The target is RimM from Campylobacter hominis, a factor that helps the small ribosomal subunit mature. The site combines nonpolar side chains on its strands with neighbouring loops and a helix. All structures and binding effects described here are computed, and none has been measured.

Target sequence: MLKDDMLEVALLGKTIGLKGAIKLHNRSDFPSQFKKGAKFYLTDGEILEILSFNKTNFVAVFKNYENIECAAKLTNKILYQSKEITKKTCKLGKDEFFYFEILGLEVFENEEKLGKVADIFEAGNFVFEIATDEKLIKKGFPKIFYLPYTDHFIDKISIEEGKIFSRFGFEILQNS

Starting minibinder, 69 residues: MSEEEEKEKVAEELEDIIDYGDKMGEALAKIGEYYNKKGRDKETTAISLIFLRVFPIVKEAFDALMKLQ

Structure prediction before any mutation:
């Protein structure tokens, strides 16, 4: 049974191949939510988890539906997501990562470690709270500083490397 | 005015400060985006430094609101 606070985010289409791949027709404003580990609801309240998602052709494999016979049962079903989770995703803007994936990432600029992400805040825009690297603290820089989450300051976020690559962050640190 | 009415009035002012700070942050982010798209790195950083002076006001106002209760 679905709650009134749910949003339609996708329509599941035809199966593709024999190993449970199924077409996902986006009905949301935020197709970036369709990724490995994301969970969605069916009309009956069953929760589906994405095991893999191809962003180019919008094809998914769902946990427990990993063959054509099982996946065919999903054809023409609608995926739902809560308004609360959708609002959190929209507030994160371009961020396709969960907060816990960003926390603890090491921030590097021009091959120098600036610190680690200790927290994330919002005041009209998102701000990373950076715990300043020990080497920099010994040089007299503050123990923490704040780096706005913008294309100007954030060049790349790599969960796989455990790193964020920044630009102009030294200037922020010098003025902190 | 009762103590509870005074607290409610103070809380409303703190919530207004948070609102105004959030709106300033949004405006500053838009200005920063304008300069960044033009490749004007010095202006982008300067606007961002202004935003980082607004951000603590919002954070401190929120902390004060929580201590009020």

The binder starts out docked mainly through its second helix. Its Phe51, Leu52 and Phe55 cover a patch formed by target Phe121, Val127, Tyr146 and Pro148, while its Asp41, Thr44 and Thr45 gather around target His152. Each design is made from the best one so far, called the parent, and compared with it.

Glu15Phe with Phe51Tyr is predicted to be neutral, so the parent stays. Binder Glu15 has no steady partner, whereas Phe15 lies against target Lys23, His25, Asn57 and Phe58. Tyr51 keeps the old ring's contacts with target Val127 and Pro148 and hydrogen-bonds to the backbone of Ala123 and Asn125. Losses elsewhere, including the hydrogen bond from binder Asn36 to target His152, may offset these gains.

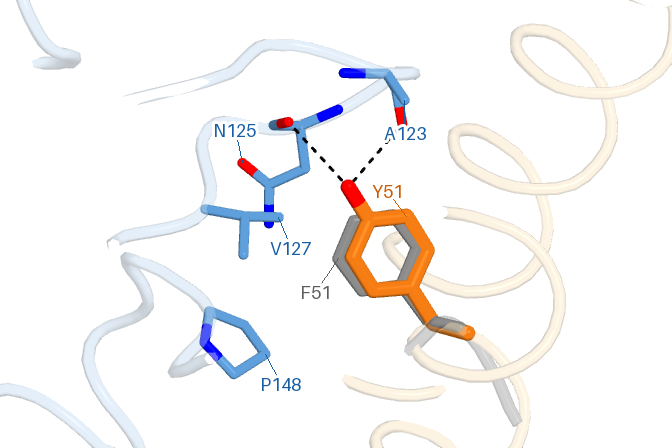
Phe51Tyr, with the old side chain in gray laid onto the new pose, the new one in orange, and target Ala123, Asn125, Val127 and Pro148 in blue. Only one of the repeated predictions is pictured each time, with dashes for its possible hydrogen bonds; some don't hold up in repeat predictions, and the text doesn't count them.

Combining Glu15Phe with Asp22Glu and Glu26Lys leaves the modelled interaction about the same, and the edits are dropped. Phe15 now meets target Leu11, Gly13 and His25. Binder positions 22 and 26 still touch target Ala123 and Gly124, uncharged loop residues that may care little about a longer acid or a reversed charge.

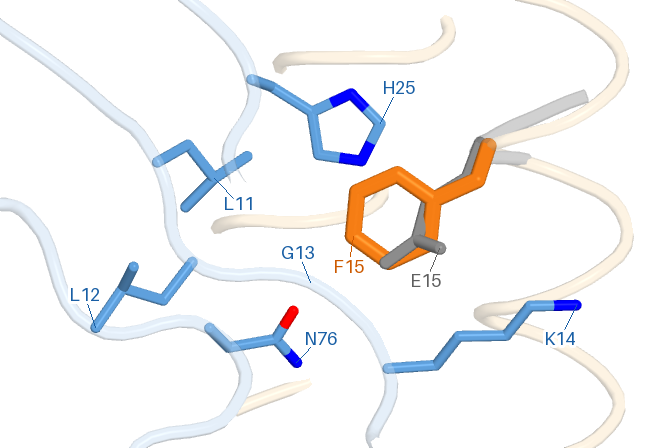
Glu15Phe beside target Leu11, Gly13 and His25, with the old binder overlaid.

Tyr20Gly with Phe51Tyr performs on a par with the parent in silico and is not kept. Neither residue at position 20 holds a steady contact. Tyr51 hydrogen-bonds to the backbone of target Ala123 and stays on Val127 but leaves Asn125 and Pro148, possibly an even trade.

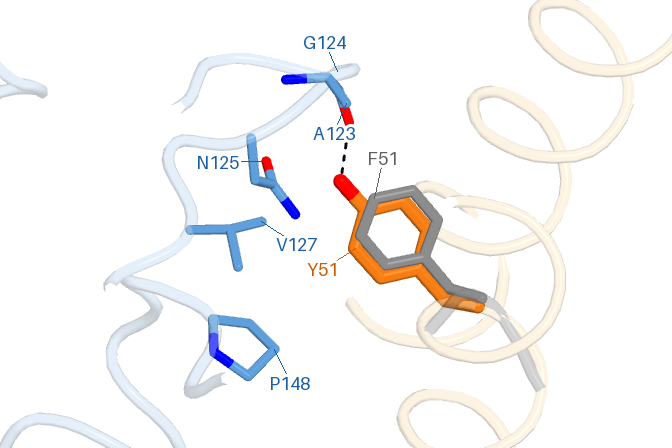
Phe51Tyr among target Ala123, Asn125, Val127 and Pro148, with the old binder overlaid.

With Leu49Gln and Leu52Phe, the modelled interaction gets far weaker, and the parent stands. In the parent, Leu49 rests on target Ile172 and Asn175, and Leu52 fits among target Tyr146, Pro148 and Ile172. The edited binder cannot be placed reliably, so there are no new contacts to read. A rigid ring may crowd the space at 52, but the two edits cannot be separated.

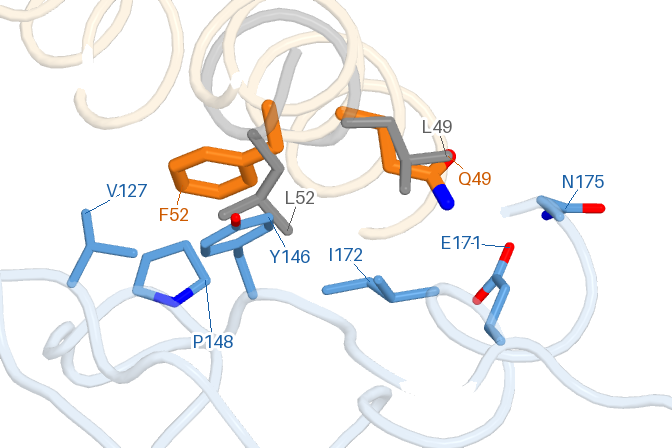
Leu49Gln and Leu52Phe near target Tyr146, Pro148, Ile172 and Asn175, with the old binder overlaid.

The design carrying Gly25Leu, Asn36His and Pro56Lys outperforms the parent in silico by a wide margin and replaces it. The pose shifts, and Leu25 sits against target Ala123, which glycine only grazed. His36 lacks asparagine's hydrogen bond to target His152 but touches both that residue and Asp151. Lys56 reaches target Tyr146, where proline had no steady contact. Glycine and proline both tend to destabilize helices, so replacing them may firm up the binder as well as add packing, though no single edit can be credited.

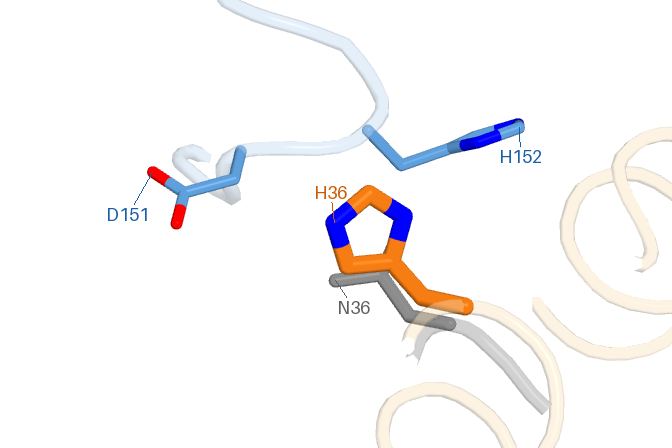
Asn36His next to target Asp151 and His152, with the old binder overlaid.

Leu49Phe with Met66Glu is predicted to be deleterious and is discarded. Phe49 keeps leucine's partners, target Ile172 and Asn175, and adds Glu171, while position 66 has no lasting contact either way. The binder shifts and its Phe51 leaves target Ala123. The ring may be too bulky against the target's helix, or Glu66 may affect the binder's own fold.

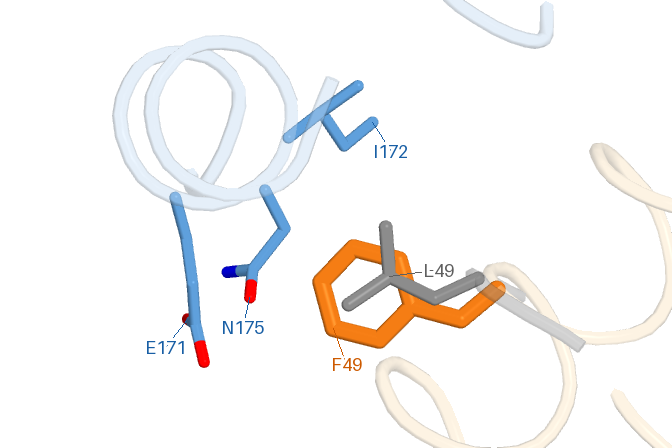
Leu49Phe alongside target Glu171, Ile172 and Asn175.

The modelled interaction gets stronger with Ser48Tyr and Phe62Lys, and both are carried forward. Where serine touched only target Phe153, Tyr48 also covers Pro148 and Thr150 and hydrogen-bonds to Asn125. As the pose shifts, binder position 62 trades packing against target Asn57 for a hydrogen bond to the backbone of Ser28. Tyrosine plausibly fills unused space and lysine suits a polar loop, so either or both may contribute.

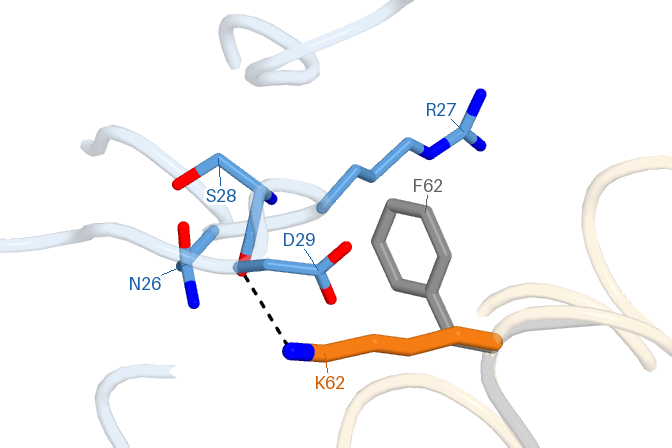
Phe62Lys by target Asn26, Arg27, Ser28 and Asp29, with the old binder overlaid.

Thr44Ala with Lys59Phe underperforms in silico, leaving the parent in place. Ala44 still touches target His152, and Phe59 settles on target Phe121, which lysine only brushed. Binder His36 and the Thr45 backbone gain hydrogen bonds to His152. However, binder Lys56 loses target Tyr146, and binder Glu33 comes close to target Asp151. The lost packing and the repulsion between acids may outweigh the gains.

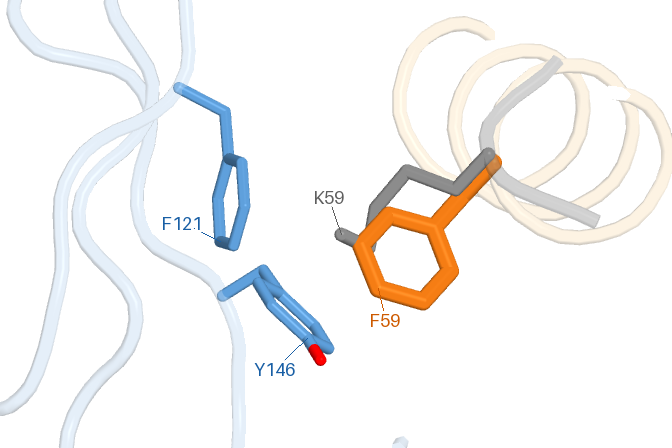
Lys59Phe with target Phe121 and Tyr146.

Leu49His and Gln69His together are predicted to be neutral, and neither is adopted. His49 keeps target Asn175 but gives up Ile172, and the binder's terminal residue loses only glancing contacts. Binder Asp19 gains a salt bridge to target Lys23, and binder Phe51 picks up target Asn125 and Pro148, which may compensate.

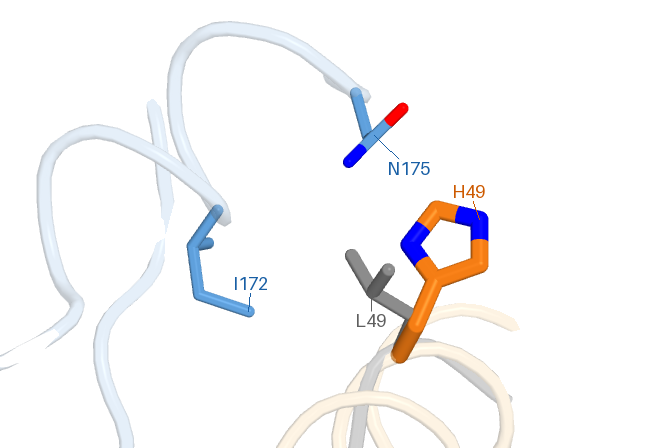
Leu49His beside target Ile172 and Asn175.

After Leu25Trp and Phe51Val, the modelled interaction is essentially unchanged, and the parent is retained. Trp25 extends from target Ala123 to Gly124, while the smaller Val51 leaves target Val127 and only skims Ala123. Binder Leu52, Phe55 and Lys56 also lose some packing, perhaps balanced by gains such as a salt bridge from binder Lys59 to target Asp29.

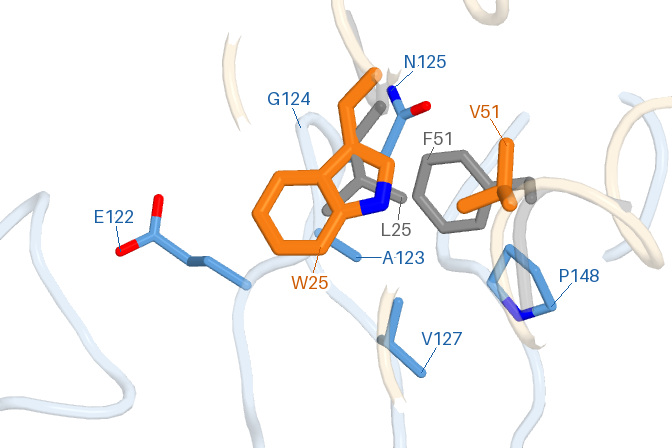
Leu25Trp and Phe51Val around target Ala123, Gly124 and Val127.

Thr44Asn with Thr45Lys is predicted to be strongly deleterious and is rejected. In the parent, Thr44 leans on target His152, while Thr45 hydrogen-bonds to it and touches target Glu171. The edited binder has no dependable docking position. A long lysine may be unable to reproduce threonine's short-range hydrogen bond, even with an acid nearby, though Asn44 could also be responsible.

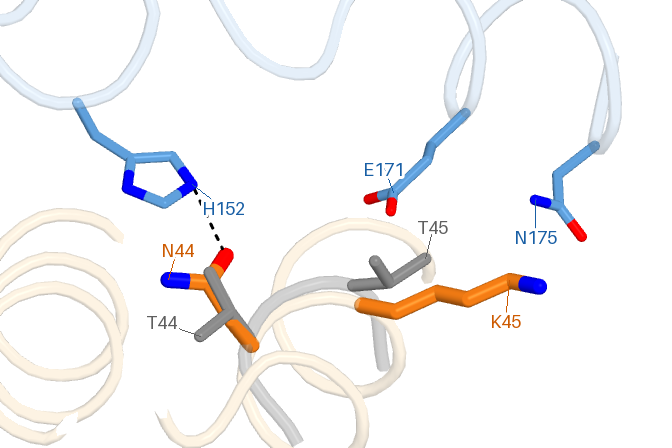
Thr44Asn and Thr45Lys near target His152, Glu171 and Asn175, with the old binder overlaid.

Glu15Gln with Ala27Ser outperforms in silico and becomes the parent. Before the edit, binder Glu15 hydrogen-bonds to target His25 and forms a salt bridge with Arg27. Gln15 still lies against His25 and hydrogen-bonds to Arg27 and the backbone of target Asn26, while binder Asp19 takes up hydrogen bonding to His25. An amide can donate as well as accept hydrogen bonds, which may suit this strand edge. Position 27 of the binder has no steady contact before or after, but an indirect effect remains possible.

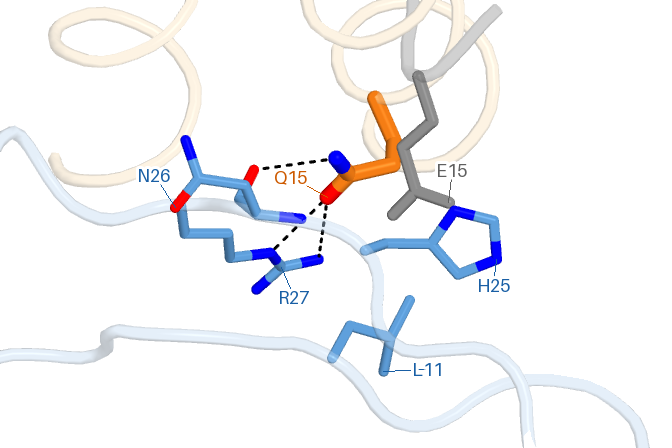
Glu15Gln with target Leu11, His25, Asn26 and Arg27.

Leu25Val, Lys62His and Leu65Trp make the modelled interaction weaker and are set aside. Val25 stays on target Ala123, and Trp65 adds target Leu11 to leucine's contact with Arg27. His62 touches Arg27 and bonds to its backbone, giving up lysine's hydrogen bond to target Ser28 and salt bridge with Asp29. Losing that charge pair may matter, as may the rearranged hydrogen bonds of binder Gln15 and Asp19.

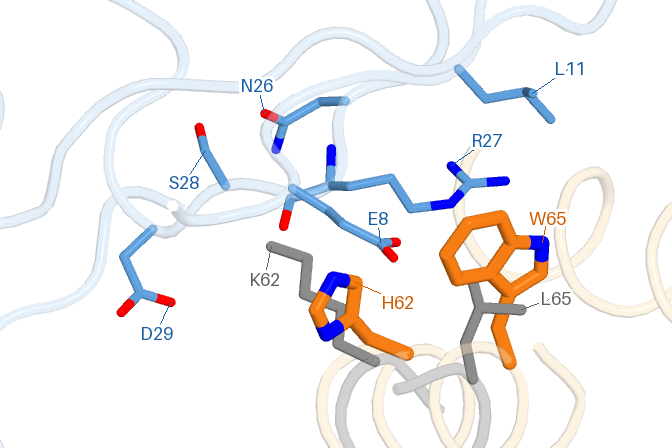
Lys62His and Leu65Trp near target Leu11, Arg27, Ser28 and Asp29.

A design with Asp41Tyr and Thr44Gln underperforms the parent in silico and is not taken forward. Tyr41 keeps target His152 but loses aspartate's contact with Phe168. Gln44 adds a hydrogen bond to His152, while binder His36 stops packing against it. Larger side chains may disturb the close fit around this histidine.

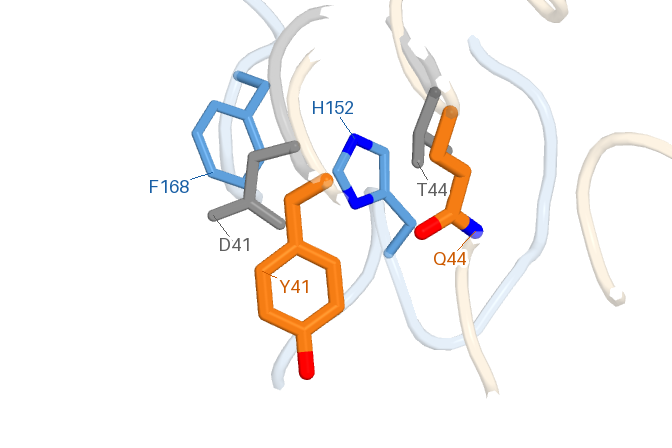
Asp41Tyr and Thr44Gln beside target His152 and Phe168.

The best design overall carries Glu15Gln, Gly25Leu, Ala27Ser, Asn36His, Ser48Tyr, Pro56Lys and Phe62Lys. It far outperforms the starting binder in silico, and its interface is predicted with confidence.

Final sequence: MSEEEEKEKVAEELQDIIDYGDKMLESLAKIGEYYHKKGRDKETTAIYLIFLRVFKIVKEAKDALMKLQ

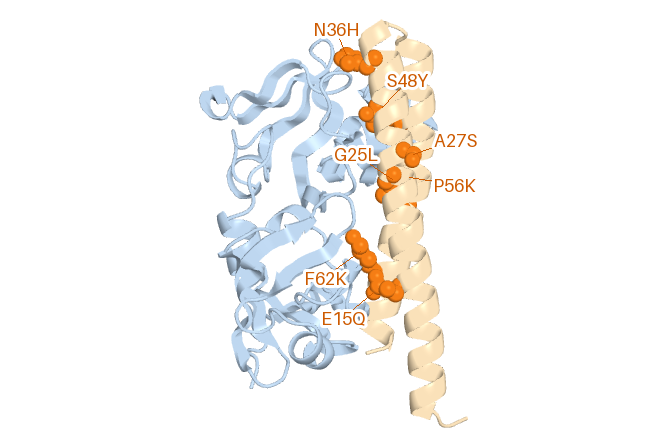
The final complex, with the target in pale blue, the binder in pale orange and side chains that differ from the start as orange spheres.

The predictions favor a binder whose second helix lays a nonpolar face across target Phe121, Val127, Tyr146, Pro148, Phe153 and Ile172. Binder Tyr48, Leu49, Leu52 and Phe55 supply it, extended by the long side chains of Lys56 and Lys59, while Leu25 on the first helix covers target Ala123. Position 51 appears tolerant, since tyrosine and valine both occur in neutral designs.

At one end of this face, the predictions favor surrounding target His152 with binder His36 and the compact, polar Asp41, Thr44 and Thr45. At the other, they favor polar partners for the target stretch from His25 to Asp29: an amide at binder position 15, an acid at 19 and a positive charge at 62.

Because the edits come in groups, the cautions apply to combinations. The predictions argue against glycine at 25 with proline at 56, phenylalanine at 49 or 52, and replacing Thr44, Thr45 or Lys62. An added aromatic contact is no assurance of stronger predicted binding, particularly when existing packing or polar pairing is lost along the way.